The target is the BclA C-terminal domain-containing protein from Bacillaceae.

Target sequence: MAQLSSCCCNCPSISPQPVFGSLFGSNGAFTATNNTNLIFPTAGPTSGMVAAPAPTNSITIQSFGVYEISFSLTSSTNSTISGVEYYIYINGVQLSVSLISFVDQLDTVAPRNPGGKTILTTLNPNDDITVRSIVLTGTSTYINPTLVVKKIS

Starting minibinder sequence: GRVKIQMERDGRQHFVNMSKSKFEELLKSEDAKDSILFLALKLFLRKKIKIKKAKVKKISGNIYEVEAEIEDEDGDEEIIIQEVTVTPL

Here is the predicted structure of the unmutated complex.
């Protein structure tokens, strides 16, 4: 009578290490310069990618996958009215779906106009992630820019 | 006070910050074509257009409708209707 073995446990119980990175600004206002990378003075928590703060201002991807990218800032203005667009760039190529834009009106006190967006995209090793401003009119400023990249698969 | 006016168009997010009192004046206006809100709309459309008439009306809660009668470079006319969310700042 043959006995069937029921004990075959070769399944390691190892949780995958999270892959993420972040860059963030400080409490100072920076001028949005046309077609110019935003300045992130500080790298935040990072694992499995490279977050390089100013002067590099980029996050570099180290593994293929689907990533969540979140970008936000507080917009303001040094002119009566300003209009500006912000985009995520991958290897210097604009990601059009990442657009956030601001029109700010200066009254007696400069406004604080918060906004942001989250996207999903496929990224490859060595992809370089930046944020750039495109100036439409006037003089826009940005405060506390924050870029977060997280691998979801 | 101030208000934030948020709209989404063609998958793009747009944010306008303006005086609350000036926004309330727009709601009473029969024609708002020269306001900062409609200047912002013109910038967001990224088209060479002329705004002929414009108004804003409340729909429900913090939801408003922006309506603009526009004319393109060829003289063709169109009515743009855009829903916006207005929140205090």
């Amino acid at each position: 009578m043959a006995q069937l073995s029921s004990c075959c446990c070769n399944c390691p119980s190892i949780s995958p290490q999270p892959v993420f990175g972040s860059l963030f600004g400080s409490n100072g206002a920076f001028t949005a310069t046309n077609n110019t990378n935003l300045i992130f003075p500080t790298a935040g928590p990072t694992s499995g990618m490279v977050a390089a703060p100013a002067p590099t201002n980029s996050i570099t991807i180290q593994s293929f996958g689907v990533y969540e990218i979140s970008f936000s800032l507080t917009s303001s203005t040094n002119s009566t009215i300003s209009g500006v667009e912000y985009y995520i760039y991958i290897n210097g190529v604009q990601l059009s779906v990442s657009l956030i834009s601001f029109v700010d009106q200066l009254d007696t006190v400069a406004p604080r106009n918060p906004g942001g967006k989250t996207i999903l995209t496929t990224l490859n090793p060595n992809d370089d992630i930046t944020v750039r401003s495109i100036v439409l009119t006037g003089t826009s400023t940005y405060i506390n820019p924050t870029l977060v990249v997280k691998k979801i698969s | 006070g101030r208000v934030k006016i948020q709209m989404e168009r063609d998958g793009r997010q747009h944010f306008v910050n303006m005086s609350k009192s000036k926004f309330e004046e727009l709601l009473k206006s029969e024609d708002a074509k020269d306001s900062i809100l409609f200047l912002a709309l013109k910038l967001f459309l990224r088209k060479k257009i002329k705004i002929k008439k414009a108004k804003v009306k409340k729909i429900s809660g913090n939801i408003y409708e922006v309506e603009a009668e526009i004319e393109d470079e060829d003289g063709d006319e169109e009515i743009i209707i855009q829903e916006v969310t207005v929140t205090p700042l």

Every structure here is computed rather than measured, as is every verdict on whether a mutation raises, lowers or preserves binding.

Is predicted binding diminished by K to G at position 22? No, it is enhanced, and this candidate becomes the parent sequence. K22, in the binder's first helix, only grazes the target's Q105, and glycine makes no lasting contact. The lysine seems dispensable, though the contacts don't explain the gain.

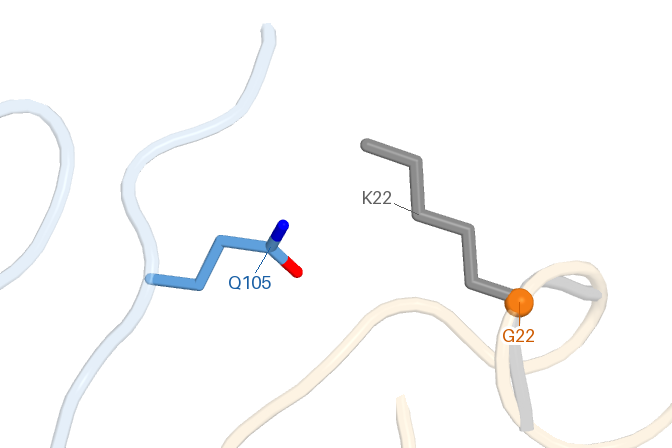
K to G at binder position 22 beside target Q105, with the old side chain gray, the new one orange and target residues blue. Throughout, dashed lines are the polar contacts of just the one model drawn; only those that persist from model to model count as bonds in the text.

Is H to M at position 14 likely to harm binding? No, it is likely neutral, and the parent sequence stays. Here in the binder's second strand, histidine hydrogen-bonds to the target's S101, while methionine rests against the target's V103. The polar and greasy contacts may be worth about the same.

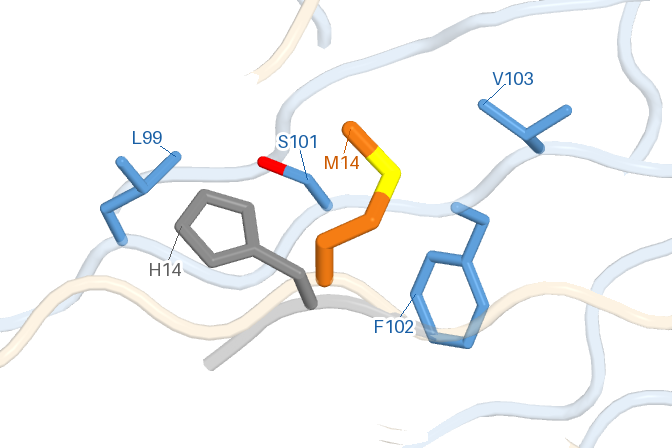
H to M at position 14, with target S101, F102 and V103.

What is the predicted impact of F to K at position 15? Strongly negative. The binder's F15, also in the second strand, lies against the target's I100, F102 and G115 while its backbone pairs with S101 and V103. With lysine, no reliable complex emerges, perhaps because a charge sits poorly on this largely nonpolar patch.

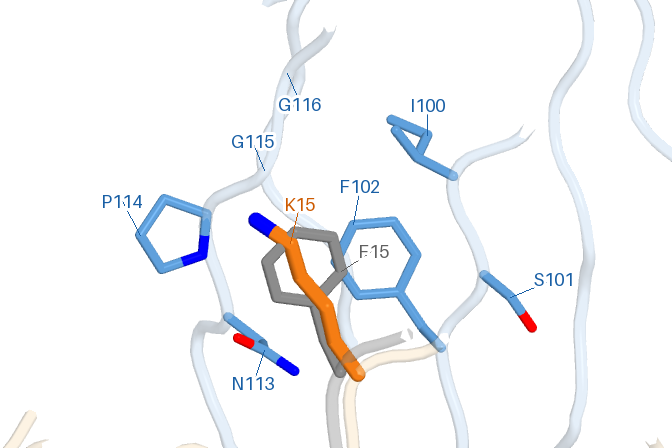
F to K at position 15, with target I100, F102 and G115.

Is F to R at position 15 a predicted upgrade or downgrade? A steep downgrade. Arginine also leaves the model unable to place the binder with confidence, strengthening the suspicion that a long, positive side chain is unwelcome beside the target's F102.

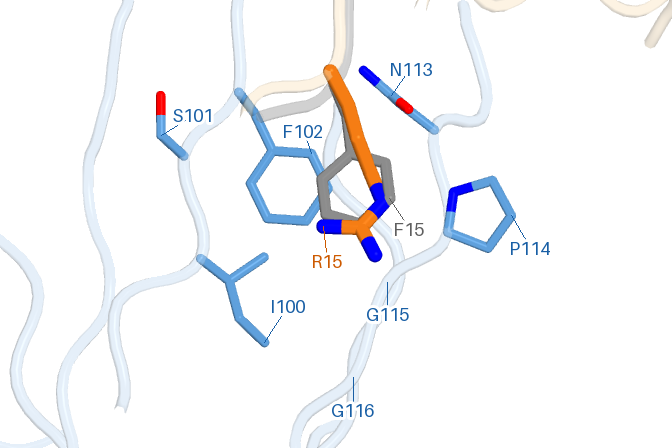
R replacing F at position 15, near target I100, F102 and G115.

Does F to M at position 15 diminish predicted binding? No, it is about the same, so the parent sequence stands. Methionine gives up the target's I100 and G115 but keeps the contact with F102 and the backbone pairing. An uncharged side chain can apparently do this job without a ring.

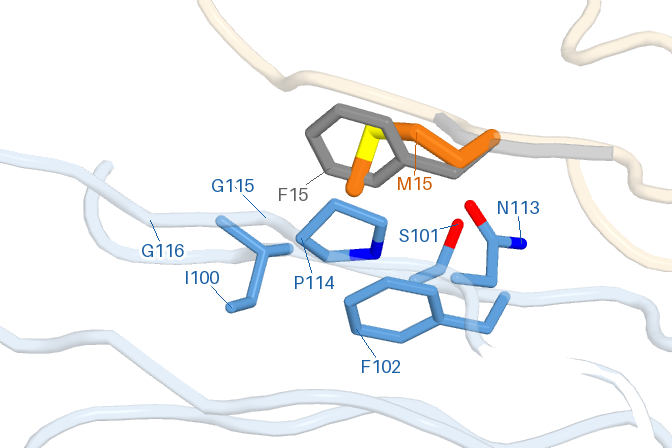
F to M at position 15, with target I100, S101 and F102.

Is A to R at position 40 likely to be harmful to binding? Yes, very much so. The small A40 in the binder's second helix nestles against the target's V103. Arginine yields no dependable bound structure, plausibly because this spot has no room for its bulk or its charge.

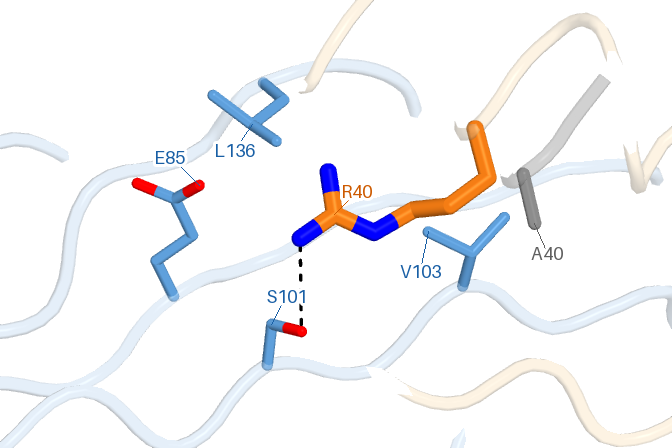
A to R at position 40, with target E85, V103 and L136.

How would you describe the impact of F to H at position 15 on binding? Positive, most likely, and the mutation is carried forward. Histidine keeps the backbone pairing and the contact with the target's F102, though not those with I100 and G115. Elsewhere, the binder's K4 gains a hydrogen bond to the target's N113, and its V16 meets V103. A compact, mostly uncharged ring may let these neighbours settle better.

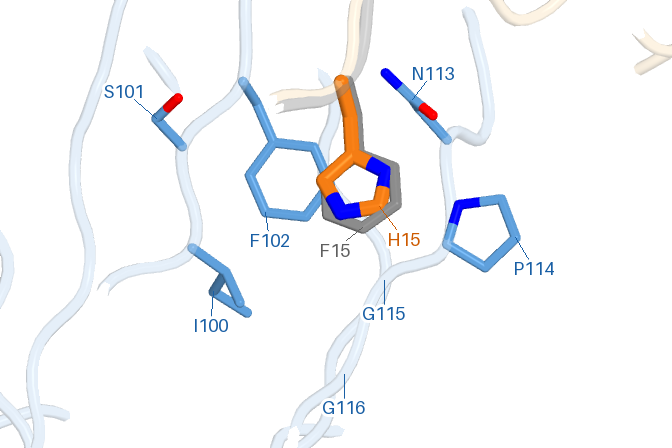
F to H at position 15, with target F102, N113 and G115.

For predicted binding, is L to N at position 43 an upgrade or a downgrade? A downgrade. Both side chains reach from the binder's second helix to the target's L136, but the binder's L39 now loses the target's I81. Polar asparagine may be the poorer partner for a leucine, at least in this parent sequence.

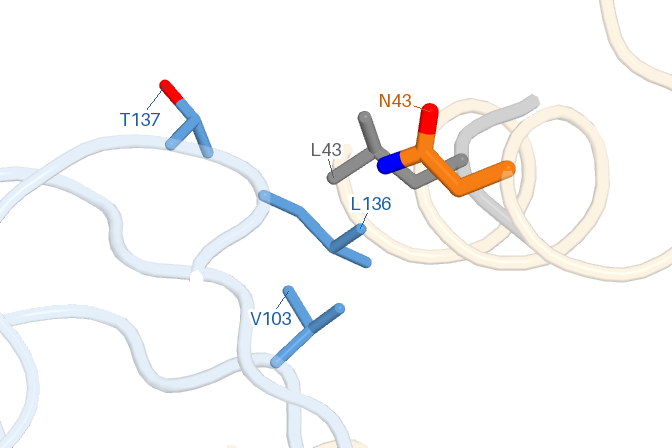
L to N at position 43, with target V103 and L136.

Is predicted binding diminished by combining R to A at position 2, R to T at position 12 and L to G at position 89? Yes, drastically, and no convincing complex forms. In the parent sequence, the first-strand R2 engages the target's Q105, D107 and P111. The second-strand R12 meets the target's Y87 and L99, and the terminal L89 leans on its N113. All three side chains shrink together, so no single mutation can take the blame.

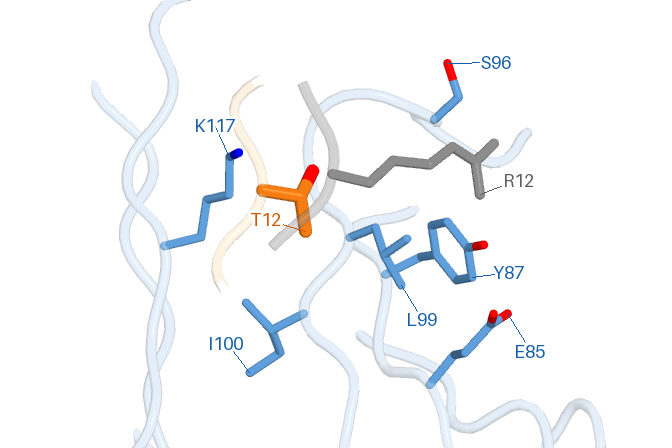
R to T at position 12, with target Y87, S96 and L99.

Is H to M at position 14 likely to harm binding now that the binder carries H15? No, it is likely beneficial, and it joins the parent sequence. Methionine again gives up the hydrogen bond to the target's S101, but now lies across S101, F102 and V103. That broader contact may explain why a previously neutral mutation helps.

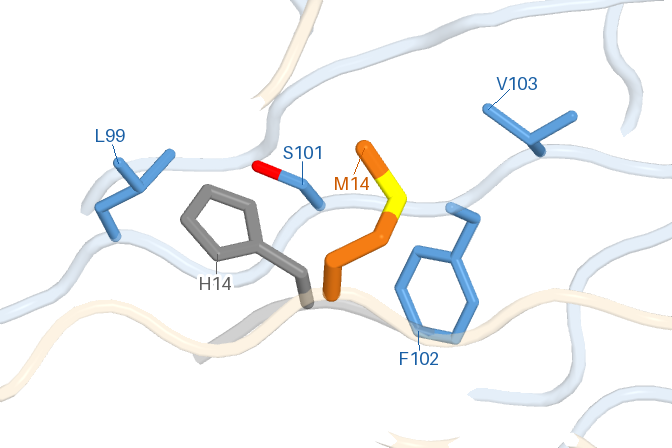
M replacing H at position 14, alongside target S101, F102 and V103.

What does I to Q at position 36 do to predicted binding? It weakens it sharply. From the binder's second helix, I36 touches the target's I81, V103 and Q105. Glutamine keeps I81 and Q105 but loses V103, and the binder's M14 loses its packing too. An amide seems ill suited to this greasy surface.

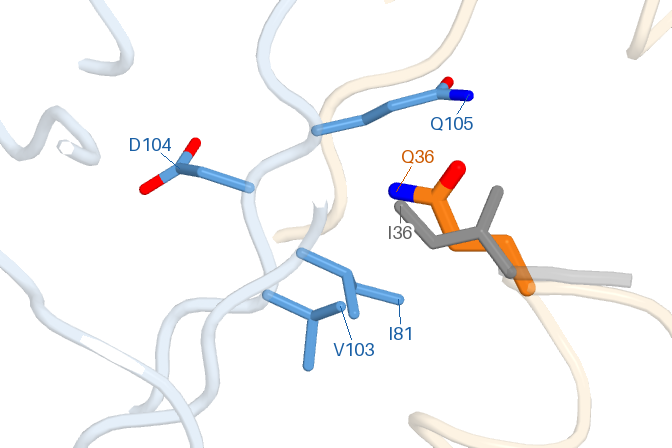
I to Q at position 36, with target I81, V103 and Q105.

Is a candidate with H to I at position 15, V to S at position 16 and R to M at position 46 a predicted upgrade or downgrade? A severe downgrade, with no trustworthy bound arrangement. The binder's H15 and V16 had rested on the target's F102 and V103, while its loop residue R46 formed a salt bridge with E85 and a hydrogen bond with Y87. Disturbing the paired strand could be responsible, but this candidate cannot separate the three effects.

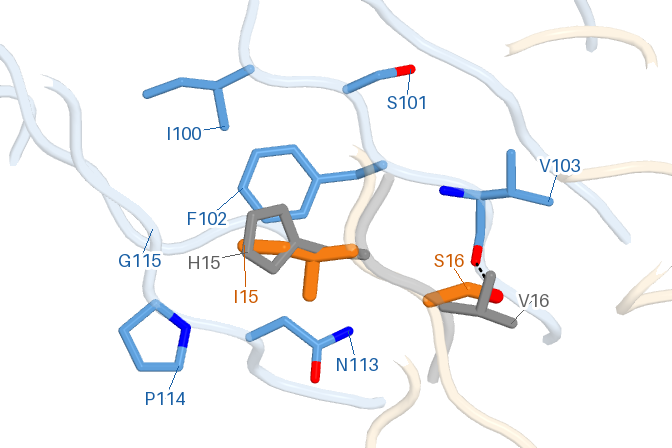
H to I at position 15 and V to S at position 16, with target F102 and V103.

Is predicted binding diminished by R to G at position 46? No, it improves, giving a new parent sequence. Glycine abandons the target's E85 and Y87, and the binder's M14 loses its packing. In exchange, the binder's R12 hydrogen-bonds to the target's S96, and its Q13 pairs backbones with L99. Longer strand pairing may outweigh the lost salt bridge.

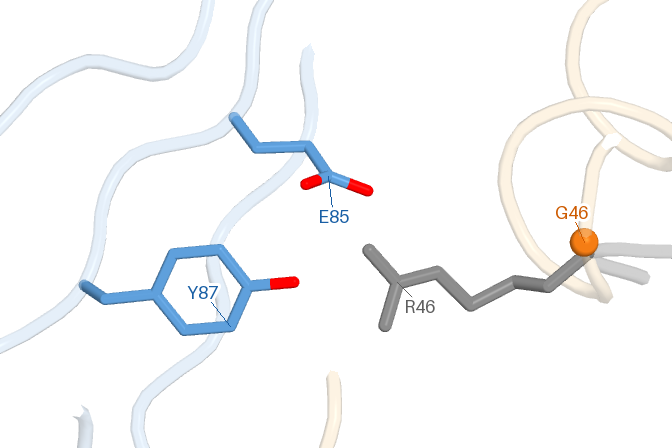
R to G at position 46, with target E85 and Y87.

With G46 in place, is I to Q at position 36 likely to harm binding? Yes, badly. Glutamine touches the target's I81 and Q105 just as isoleucine does, but the binder's R2 and N17 lose their hydrogen bonds to the Q105 backbone. A polar side chain here may unsettle that end of the interface.

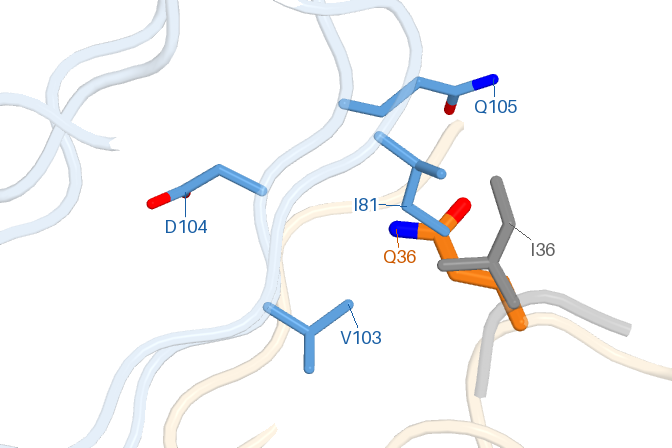
Q replacing I at position 36, near target I81 and Q105.

What is the combined impact on binding of I to V at position 36, L to N at position 43 and Q to N at position 82? Positive, most likely, and all three are carried forward. Valine keeps the target's I81 and Q105, N43 still meets its L136, and position 82, in the binder's fifth strand, makes no stable target contact either way. The binder's R12 also picks up the target's V97. Since N43 alone was unfavorable earlier, its context may matter, but no one mutation can claim the gain.

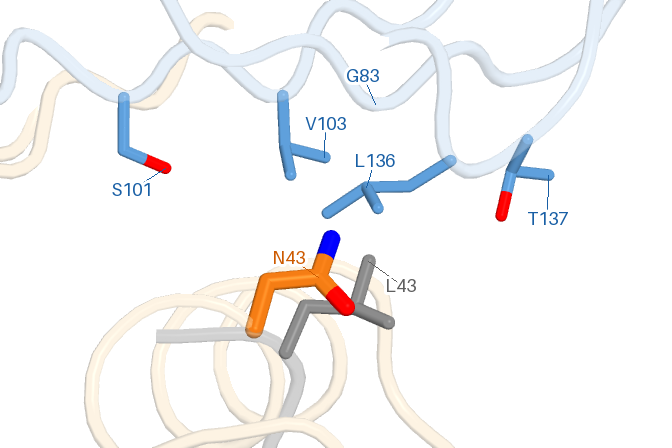
L to N at position 43, with target S101, V103 and L136.

Is K to R at position 4 a predicted upgrade or downgrade? A large downgrade. From the binder's first strand, lysine hydrogen-bonds to the target's N113 and the backbone of P114. Arginine keeps N113 but switches to the R112 backbone, while the binder's M18 and V36 lose the target's Q105 and I81, respectively. Its broader tip may nudge the binder out of position.

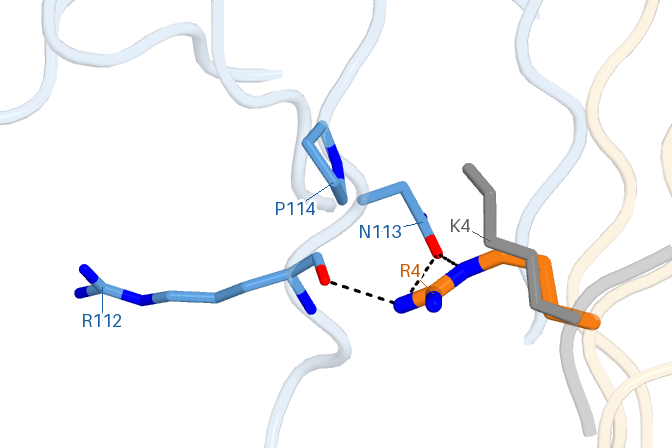
K to R at position 4, with target R112, N113 and P114.

Does K to E at position 47 diminish predicted binding? No, it is essentially unchanged, and the parent sequence stays. This binder loop lysine merely brushes the target's L136, and glutamate makes no persistent contact, so the charge here probably matters little.

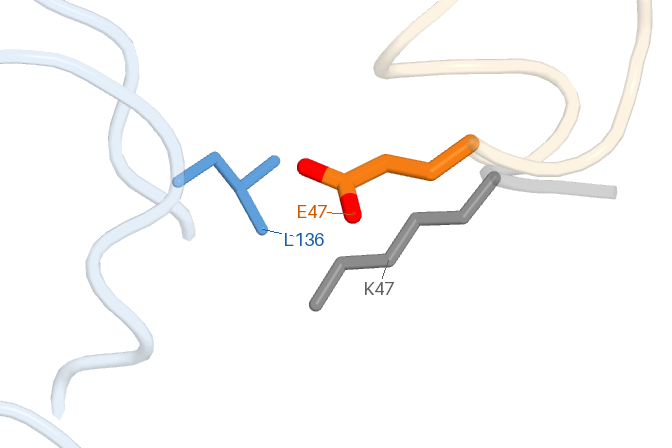
K to E at position 47, with target L136.

The best design carries M14, H15, G22, V36, N43, G46 and N82. It has a confidently modelled interface and is predicted to bind far better than the starting design.

Final sequence: GRVKIQMERDGRQMHVNMSKSGFEELLKSEDAKDSVLFLALKNFLGKKIKIKKAKVKKISGNIYEVEAEIEDEDGDEEIIINEVTVTPL

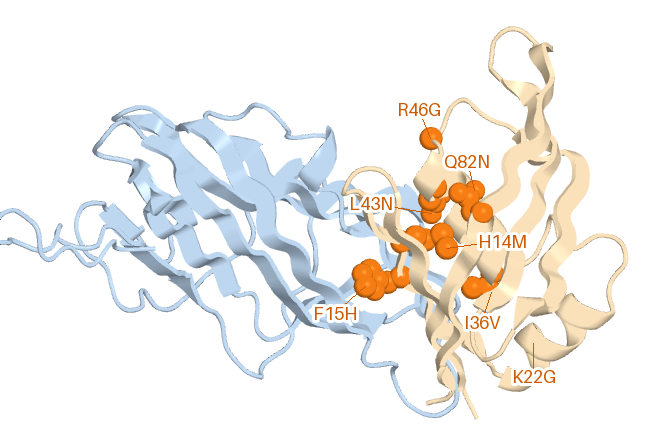
The final complex, with the target pale blue, the binder pale orange and side chains that differ from the start as orange spheres.

The predictions favor a binder whose second strand pairs through Q13, H15 and N17 with the target's backbone from L99 to Q105. Position 15 does best with histidine against the target's F102, tolerates phenylalanine or methionine, and fares badly with lysine or arginine. Methionine at position 14 helped once H15 was present, although its contacts did not persist.

On the binder's second helix, the models favor isoleucine or valine over glutamine at position 36, facing the target's I81. They also favor small alanine over arginine at position 40, facing V103.

Around the edges, the best design keeps R2 for the target's D107 and R12 for its S96, though neither was tested alone. Position 4 prefers lysine to arginine for reaching the target's N113 and P114. Glycine is favored at binder positions 22 and 46, even at the cost of a salt bridge to the target's E85. Above all, the predictions argue against long, charged side chains where the binder lies on the target's F102 and V103.